A glutamate sits among phenylalanines and leucines on one helix of the target, a single negative charge in a mostly greasy groove. The target is the C-terminal domain of a Firmicutes-type TetR transcriptional regulator from Loigolactobacillus bifermentans. All structures and binding outcomes here are computed; nothing has been measured.

Target sequence: MSILLTGDQLFIAFQQELAQQPLTIHTLVSLFFDFYQREAPLFNTLLDNQLTGLLTTSAKACLTQLTAPAQTNRLRYTNSFIAAGLTEVLLEWHTTQVGSLQSVAAAVEQLLQPESK

Starting binder sequence: ETELERLMREAEEMLSRVRERVRRRRDSRRRRLAVFASFLLPALEAAVESGEVSAEVLEEVLRDFIEFLPSLLQ

This is the structural model for those sequences.
Amino acid sequence: MSILLTGDQLFIAFQQELAQQPLTIHTLVSLFFDFYQREAPLFNTLLDNQLTGLLTTSAKACLTQLTAPAQTNRLRYTNSFIAAGLTEVLLEWHTTQVGSLQSVAAAVEQLLQPESK
Amino acid sequence: ETELERLMREAEEMLSRVRERVRRRRDSRRRRLAVFASFLLPALEAAVESGEVSAEVLEEVLRDFIEFLPSLLQ
């Protein structure tokens, strides 16, 4: 049986982790950039070969699992927007190297908050 | 069997082993990384099947992916 069909077990483990750490915009952005910082060679290969669609697809699937109980059409488009936006921001930072990745992550978090400070 | 097909099979087997070991640990960060890897692999498989990306690029990506997976156990 393909391991690609065993997402239910990962979903259950993910729900347990989220119960210990609430889902927030900070948590989502932090997770995405944490992936990059830990495995830059893999992600750099994807970015350098214009394979960012793979990152967007993976991030969207992950967001969909994180929000599964509240699946609405609005949430579906929101997840797609966030996944594509995070990927594009990472690509731009990777290309330009302007600023620290921490500052980029903070800017994204502020943009995605529903209430500005 | 092509080199690309061999690398895909190796990636699937390695991911299965790593997911099982990481699932048993209480390190939530490692489990979240394993979840992301679990969604990246189907995207890679689709890219392989499409034929739209060169085999050499996909082989490089798959080698990077295979090297990444054991780091989740450290």

That glutamate is the target's E17, with F14 and L18 close by. Further along lie a second acid, D34, and a base, R38; L42, T45 and L46 form another patch. The binder is a 74-residue bundle of three helices. Its helix 2 runs through the groove, helix 1 flanks it near the target's I3 and L10, and helix 3 covers the L42 to L46 patch.

## Mutant 1: A34L and F36Y

Both mutations fall on binder helix 2. A34 makes only slight contact with the target's L10, while F36 lies against F35, S58 and A59. The double mutant is predicted to bind more weakly than the starting design, which remains the best design so far. The model finds no reliable placement for it, so there are no new contacts to read. One possible reason is that Y36 brings a polar hydroxyl to a largely greasy pocket, but the added bulk of L34 could matter as much.

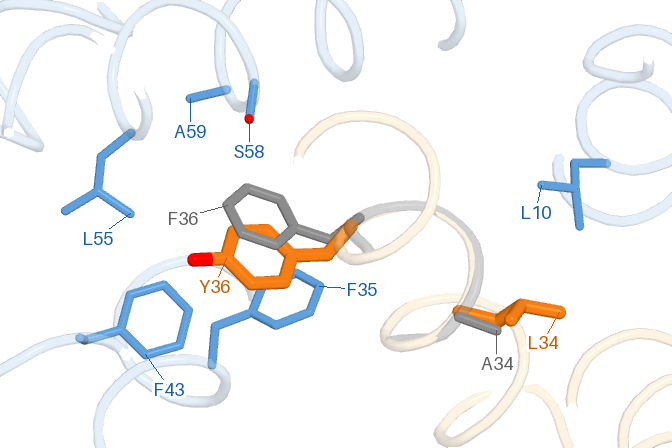
Close-up of F36Y and A34L, laid onto the earlier design's pose, with target residues L10, F35, F43, L55, S58 and A59; the old side chains are gray, the new ones orange and the target's residues blue. Throughout, dashed lines are the polar contacts of just the one model drawn; the text counts only contacts that most of the models share.

## Mutant 2: S28T and F65G

S28, at the start of helix 2, touches the target's E17. F65, on helix 3, rests on L42. With both changed, the mutant scores below the best design so far in the calculation, and the starting design stays in place. Again no dependable pose emerges. Glycine has no side chain to cover L42, which probably hurts, though the pair leaves the share of S28T unknown.

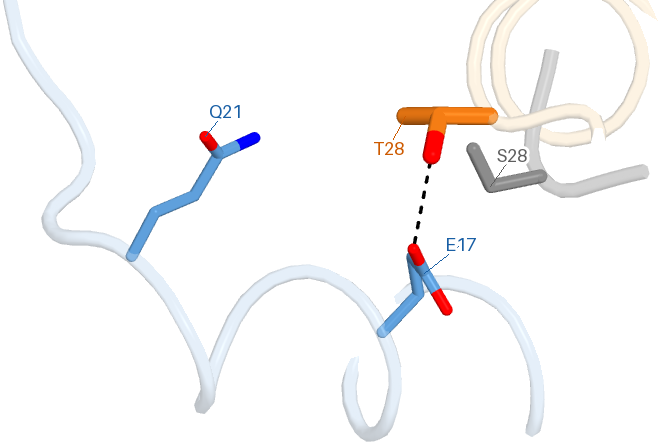
Close-up of S28T with target residues E17 and Q21.

## Mutant 3: V61R

V61 sits on helix 3 and packs against the target's L46. This single mutation is strongly disfavored by the calculation, and the starting design is kept. The model cannot place the mutant with confidence. A likely reason is that arginine puts a positive charge where a small greasy side chain had met a leucine.

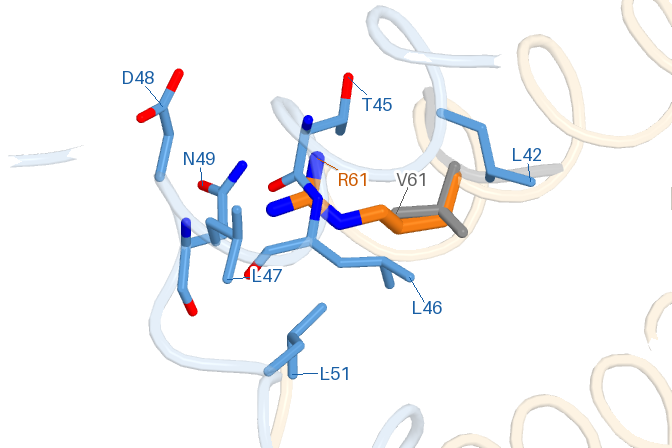
Close-up of V61R, laid onto the earlier design's pose, with target residues L42, T45, L46, L47, D48, N49 and L51.

## Mutant 4: R31M and F68A

R31, on helix 2, packs on the target's E17 and forms a salt bridge with it. F68, on helix 3, leans on E39. The double mutant is predicted to bind better, and it becomes the best design so far. M31 gives up the salt bridge and packs on F14 instead, while A68 still touches E39. Methionine's greasy chain may suit F14 well enough to repay the lost charge pair, but the two mutations were not separated.

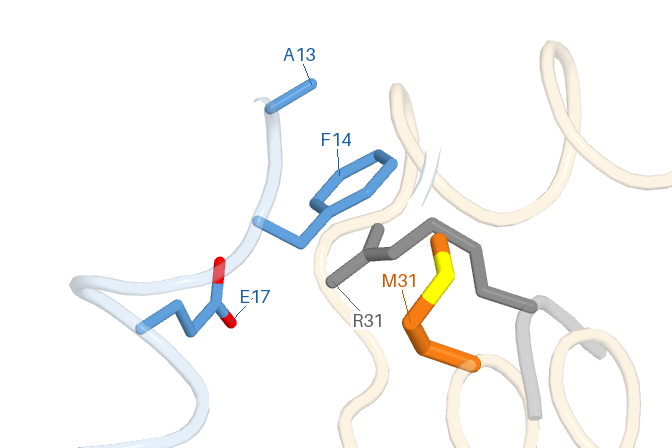
Close-up of R31M with target residues A13, F14 and E17.

## Mutant 5: F65M

F65 still packs on the target's L42, and here it changes alone. Predicted affinity decreases, so the R31M, F68A design is retained. M65 only grazes L42, and the whole pose shifts: R26 and S28 gain contacts near A13, Q16 and E17, while F36, L40 and D64 lose packing on A59, S58 and P41. The loss of the broad aromatic ring over L42 is a plausible cause.

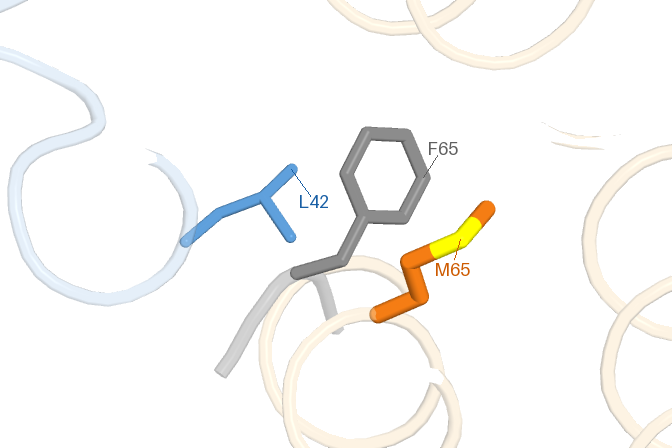
Close-up of F65M with target residue L42.

## Mutant 6: S71A

S71 lies near the end of helix 3. Its backbone hydrogen-bonds to the target's R38, and it also has a hydrogen bond to E39. Removing the hydroxyl leaves the predicted affinity essentially unchanged, and the best design so far stands. A71 keeps no steady contact, and A68 comes away from E39. Meanwhile R19 gains a salt bridge with D8, R23 packs on Q9 and S28 hydrogen-bonds to E17. These gains may offset the polar contacts lost at the far end.

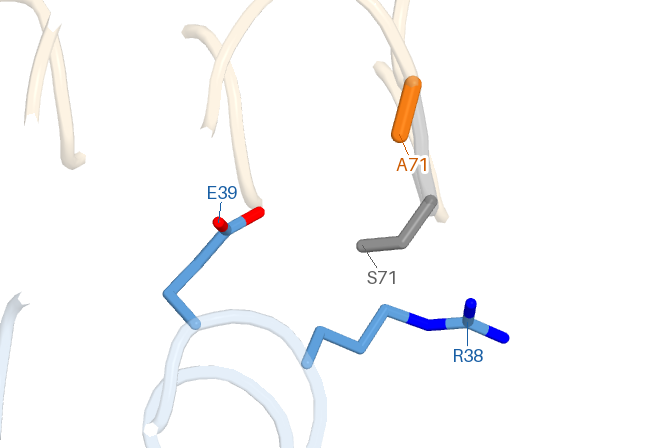
Close-up of S71A with target residues R38 and E39.

## Mutant 7: E45M and V61I

E45, on helix 2, packs on the target's I3, and V61, on helix 3, packs on T45 and L46. Together the mutations are predicted to bind much worse, and the best design so far is unchanged. No trustworthy pose is available. Both new side chains are greasy, so a clash of charge with the leucines cannot be the reason; the contacts do not explain the size of the drop, nor which mutation causes it.

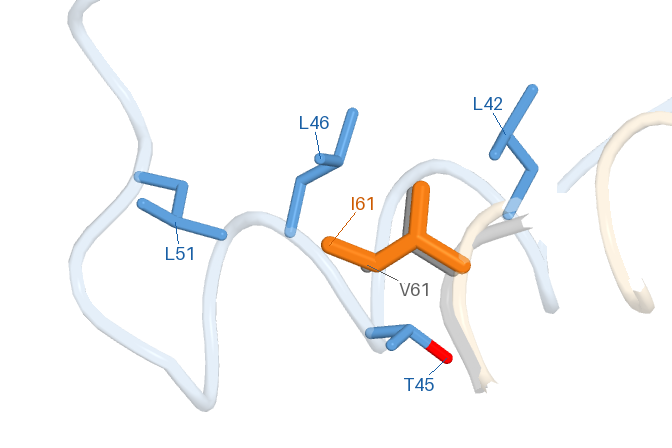
Close-up of V61I with target residues L42, T45, L46 and L51.

## Mutant 8: E49S

E49, farther along helix 2, has no steady contact with the target. Its mutant scores level with the best design so far, which is kept. S49 makes no steady contact either. Elsewhere L33 reaches E39 and V35 reaches F11, while F36 loses A59 and both A68 and S71 lose E39. A residue that does not touch the target probably has little direct say in binding.

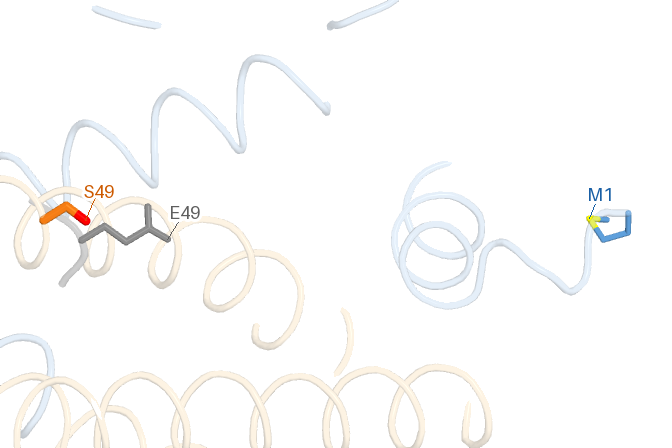
Close-up of E49S with target residue M1.

## Mutant 9: R19W, A43W and D64V

Three mutations arrive together. R19, on helix 1, packs on the target's L10; A43, on helix 2, packs on L54; D64, on helix 3, packs on P41 and L42 and hydrogen-bonds to T45. The triple mutant is predicted to bind far more weakly, leaving the best design so far as it was. The model offers no reliable pose. Two large tryptophan rings may be hard to fit, and valine cannot replace the hydrogen bond to T45, but the blame cannot be divided.

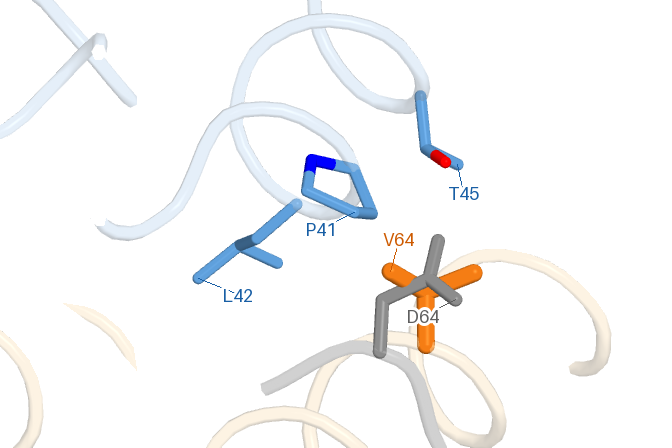
Close-up of D64V with target residues P41, L42 and T45.

## Mutant 10: L40I and E45S

Both residues are on helix 2: L40 packs on the target's S58, and E45 on I3. This pair is disfavored by the calculation, and the R31M, F68A design holds its place. I40 now packs on F35 rather than S58, and S45 has only a faint contact with L4. S38, F39 and A43 pick up L10, G7 and T57, while D64 loses P41. Leucine and isoleucine are alike in size and greasiness, so neither property accounts for the result, and the separate effects remain open.

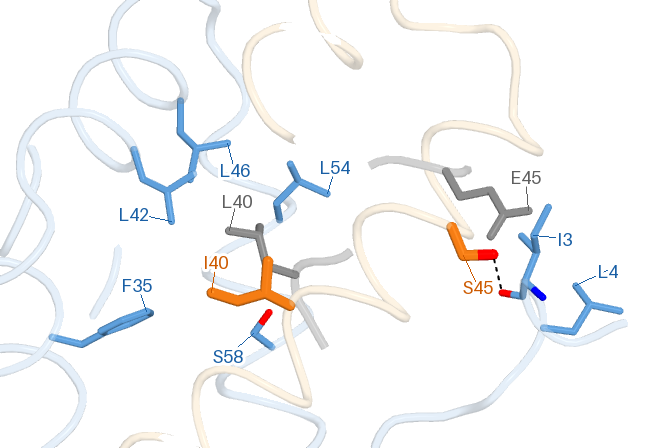
Close-up of L40I and E45S with target residues I3, L4, F35, L42, L46, L54 and S58.

## Mutant 11: V35L

V35, on helix 2, just reaches the target's L10. Lengthening it to leucine gives a mutant that is predicted to bind more tightly, and V35L is carried forward. L35 packs on F11, F14, L18, C62, Q65 and L66, and R29 also comes to rest on D34. The larger greasy side chain probably fills space that valine left open.

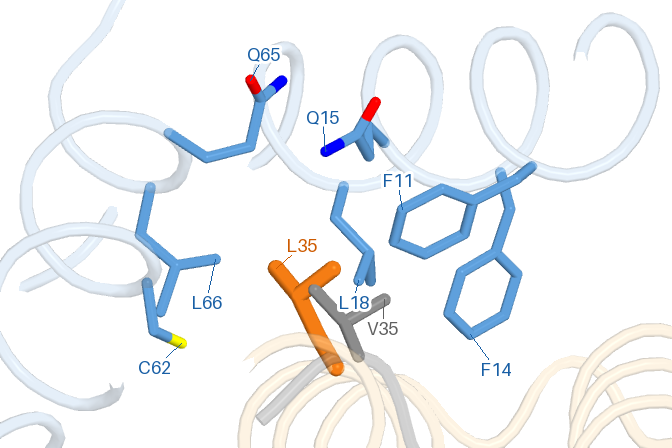
Close-up of V35L with target residues F11, F14, Q15, L18, C62, Q65 and L66.

## Mutant 12: R19M

R19 now packs on the target's F11 and F14 from helix 1. Predicted affinity increases with methionine here, making this the best design so far. M19 packs on L10 and F14. An uncharged, greasy chain is likely a better match than arginine for these neighbors.

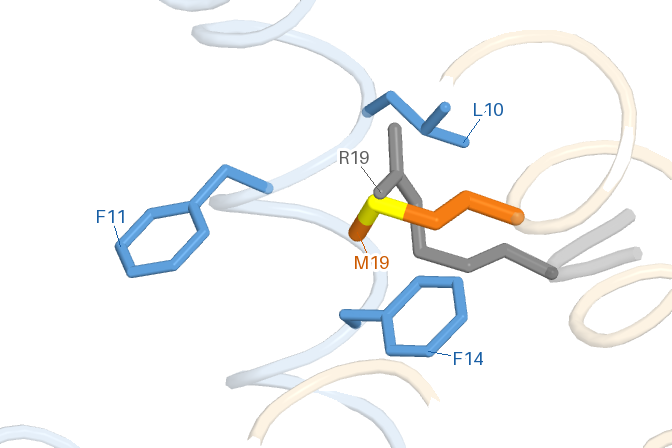
Close-up of R19M with target residues L10, F11 and F14.

## Mutant 13: E12D

E12, on helix 1, has no steady contact with the target at this stage. Shortening it to aspartate makes no real difference to predicted binding, and the best design so far stays. D12 makes only passing contact with L4 and L5. The charge is kept and little is touched, which fits the flat result.

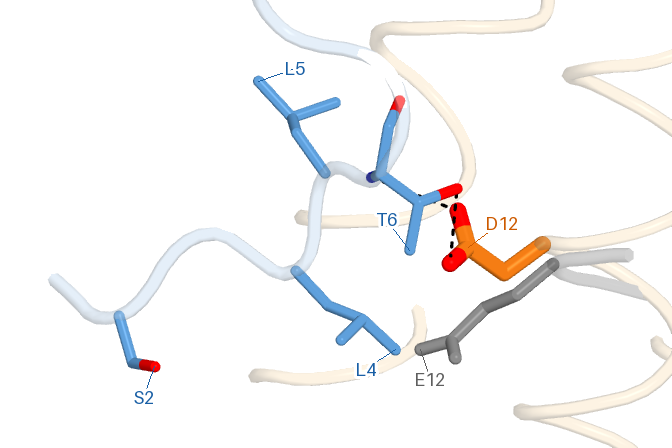
Close-up of E12D with target residues S2, L4, L5 and T6.

## Mutant 14: L33E and L35F

On helix 2, L33 packs on the target's L31 and F35, and L35 on F11, C62 and L66. The double mutant scores above the best design so far and replaces it. E33 keeps both packing contacts and adds a salt bridge with R38. F35 of the binder spreads over F11, F14, Q15, L18, C62, Q65 and L66. There are costs: R29 loses D34, R32 loses a hydrogen bond to the backbone of Q21, and F36 trades F32 for F43. Opposite charge at R38 and a broad ring in the greasy pocket both look helpful, but their shares are unknown.

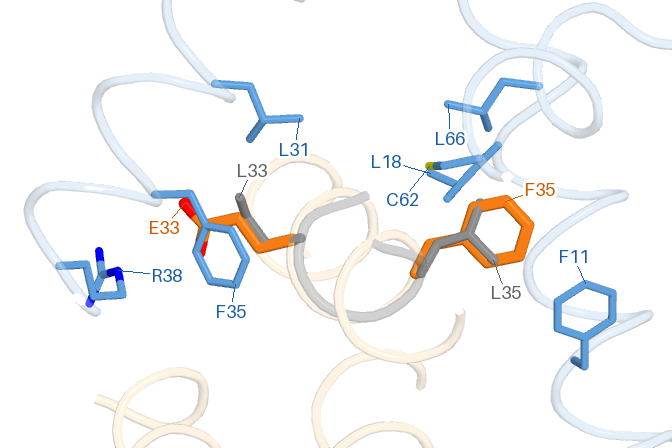
Close-up of L35F and L33E with target residues F11, L18, L31, F35, R38, C62 and L66.

## Mutant 15: E45L

E45 has by now lost its steady contact with the target. Changing it to leucine is neither favored nor disfavored by the calculation, so the best design so far remains. L45 brushes L4, R23 gains packing on E17, and F36 loses F43. With so little contact made at this position, a greasy side chain has little to gain.

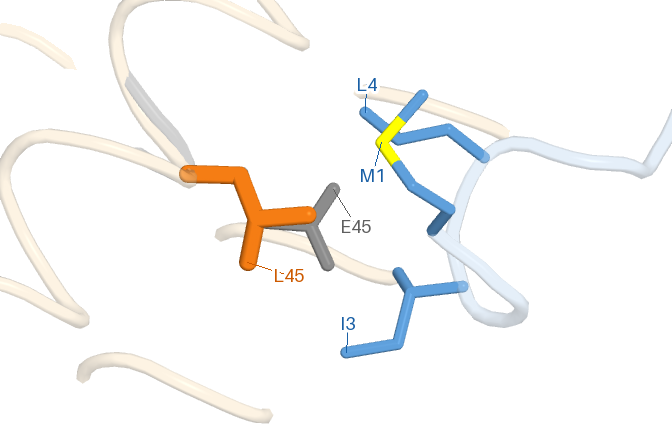
Close-up of E45L with target residues M1, I3 and L4.

## Mutant 16: R26G, S28R and R32Y

R26, in the loop before helix 2, forms a salt bridge with the target's E17. S28 lightly touches L18 and Q21. R32 packs on L18, T27 and L31, and its side chain hydrogen-bonds to the backbone of P22. The triple mutant is predicted to bind better, and all three mutations are carried forward. G26 touches nothing steadily, but R28 packs on E17, Q21 and L23 and hydrogen-bonds to Q21, including its backbone. Y32 packs on F14, L28, L31, F32, C62 and L66. The tyrosine's aromatic ring probably suits this greasy cluster, though no single mutation can take the credit.

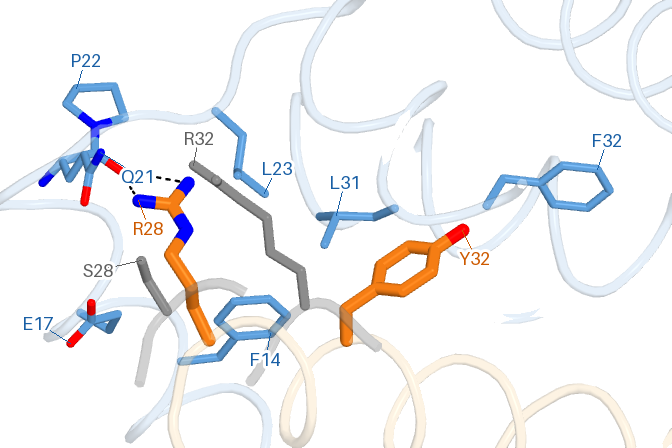
Close-up of R32Y and S28R with target residues F14, E17, Q21, P22, L23, L31 and F32.

## Mutant 17: M19Y

M19 now packs on the target's I3, T6, G7 and L10. Putting tyrosine there is predicted to weaken binding greatly, and the best design so far is kept. Y19 packs on L10 and F14 but loses I3, T6 and G7; L15 also leaves I3, and R23 leaves Q9 and A13. F39 and the binder's F35 gain contacts around C62 and S58, evidently without making up the loss. The bulkier ring probably fits this spot less well than methionine's slim chain.

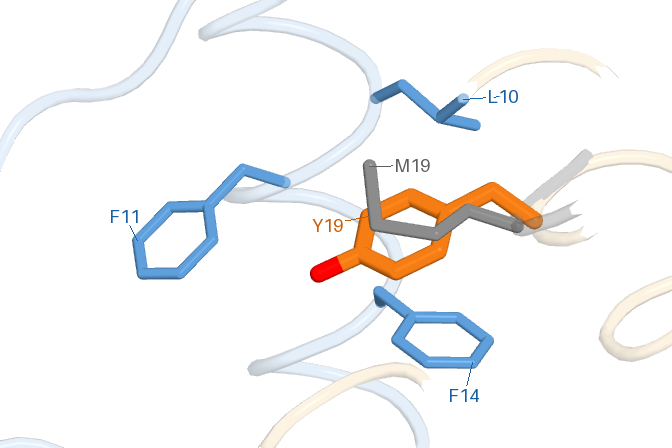
Close-up of M19Y, with the old binder laid onto the new pose, and target residues L10, F11 and F14.

## The final design

The overall best is the design reached with R26G, S28R and R32Y. It also carries R19M, R31M, L33E, V35F and F68A, and it is predicted to bind far better than the starting design.

Final binder sequence: ETELERLMREAEEMLSRVMERVRRRGDRRRMYEAFFASFLLPALEAAVESGEVSAEVLEEVLRDFIEALPSLLQ

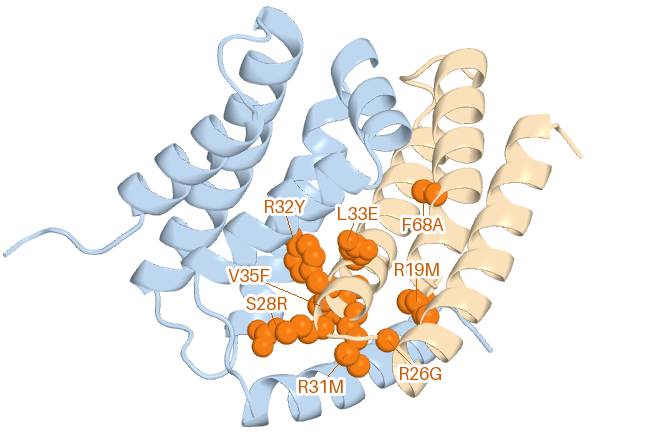
The whole final complex, with the target pale blue, the binder pale orange, and the side chains that differ from the start shown as orange spheres.

## What this target wants from a binder

The predictions favor a binder whose helix 2 fills the groove with greasy and aromatic side chains. Position 35 has the clearest support: leucine beats valine on its own, and phenylalanine then appears in a better design, though alongside L33E. Position 19 favors slim, uncharged methionine over arginine, and tyrosine is strongly disfavored there. Methionine at 31 and tyrosine at 32 fit the same greasy pattern, but each was tested only in company.

Charge seems most useful at the rim. Glutamate at 33 can pair with the target's R38, and arginine at 28 can reach E17 and Q21; both remain promising rather than proven, since neither was isolated.

On helix 3, F65 is worth keeping over L42, because methionine alone is predicted to be worse there. V61 should not become arginine, and isoleucine is suspect. D64, F36 and L40 are best left alone for now, since the mutants that changed them did worse, always with other mutations present. Positions 12, 49 and 71 tolerated the single changes tried, as did 45 when changed to leucine, so they offer little leverage so far.

What to avoid, then, is charge against L46, a bulky ring at 19, and the loss of the aromatic ring over L42.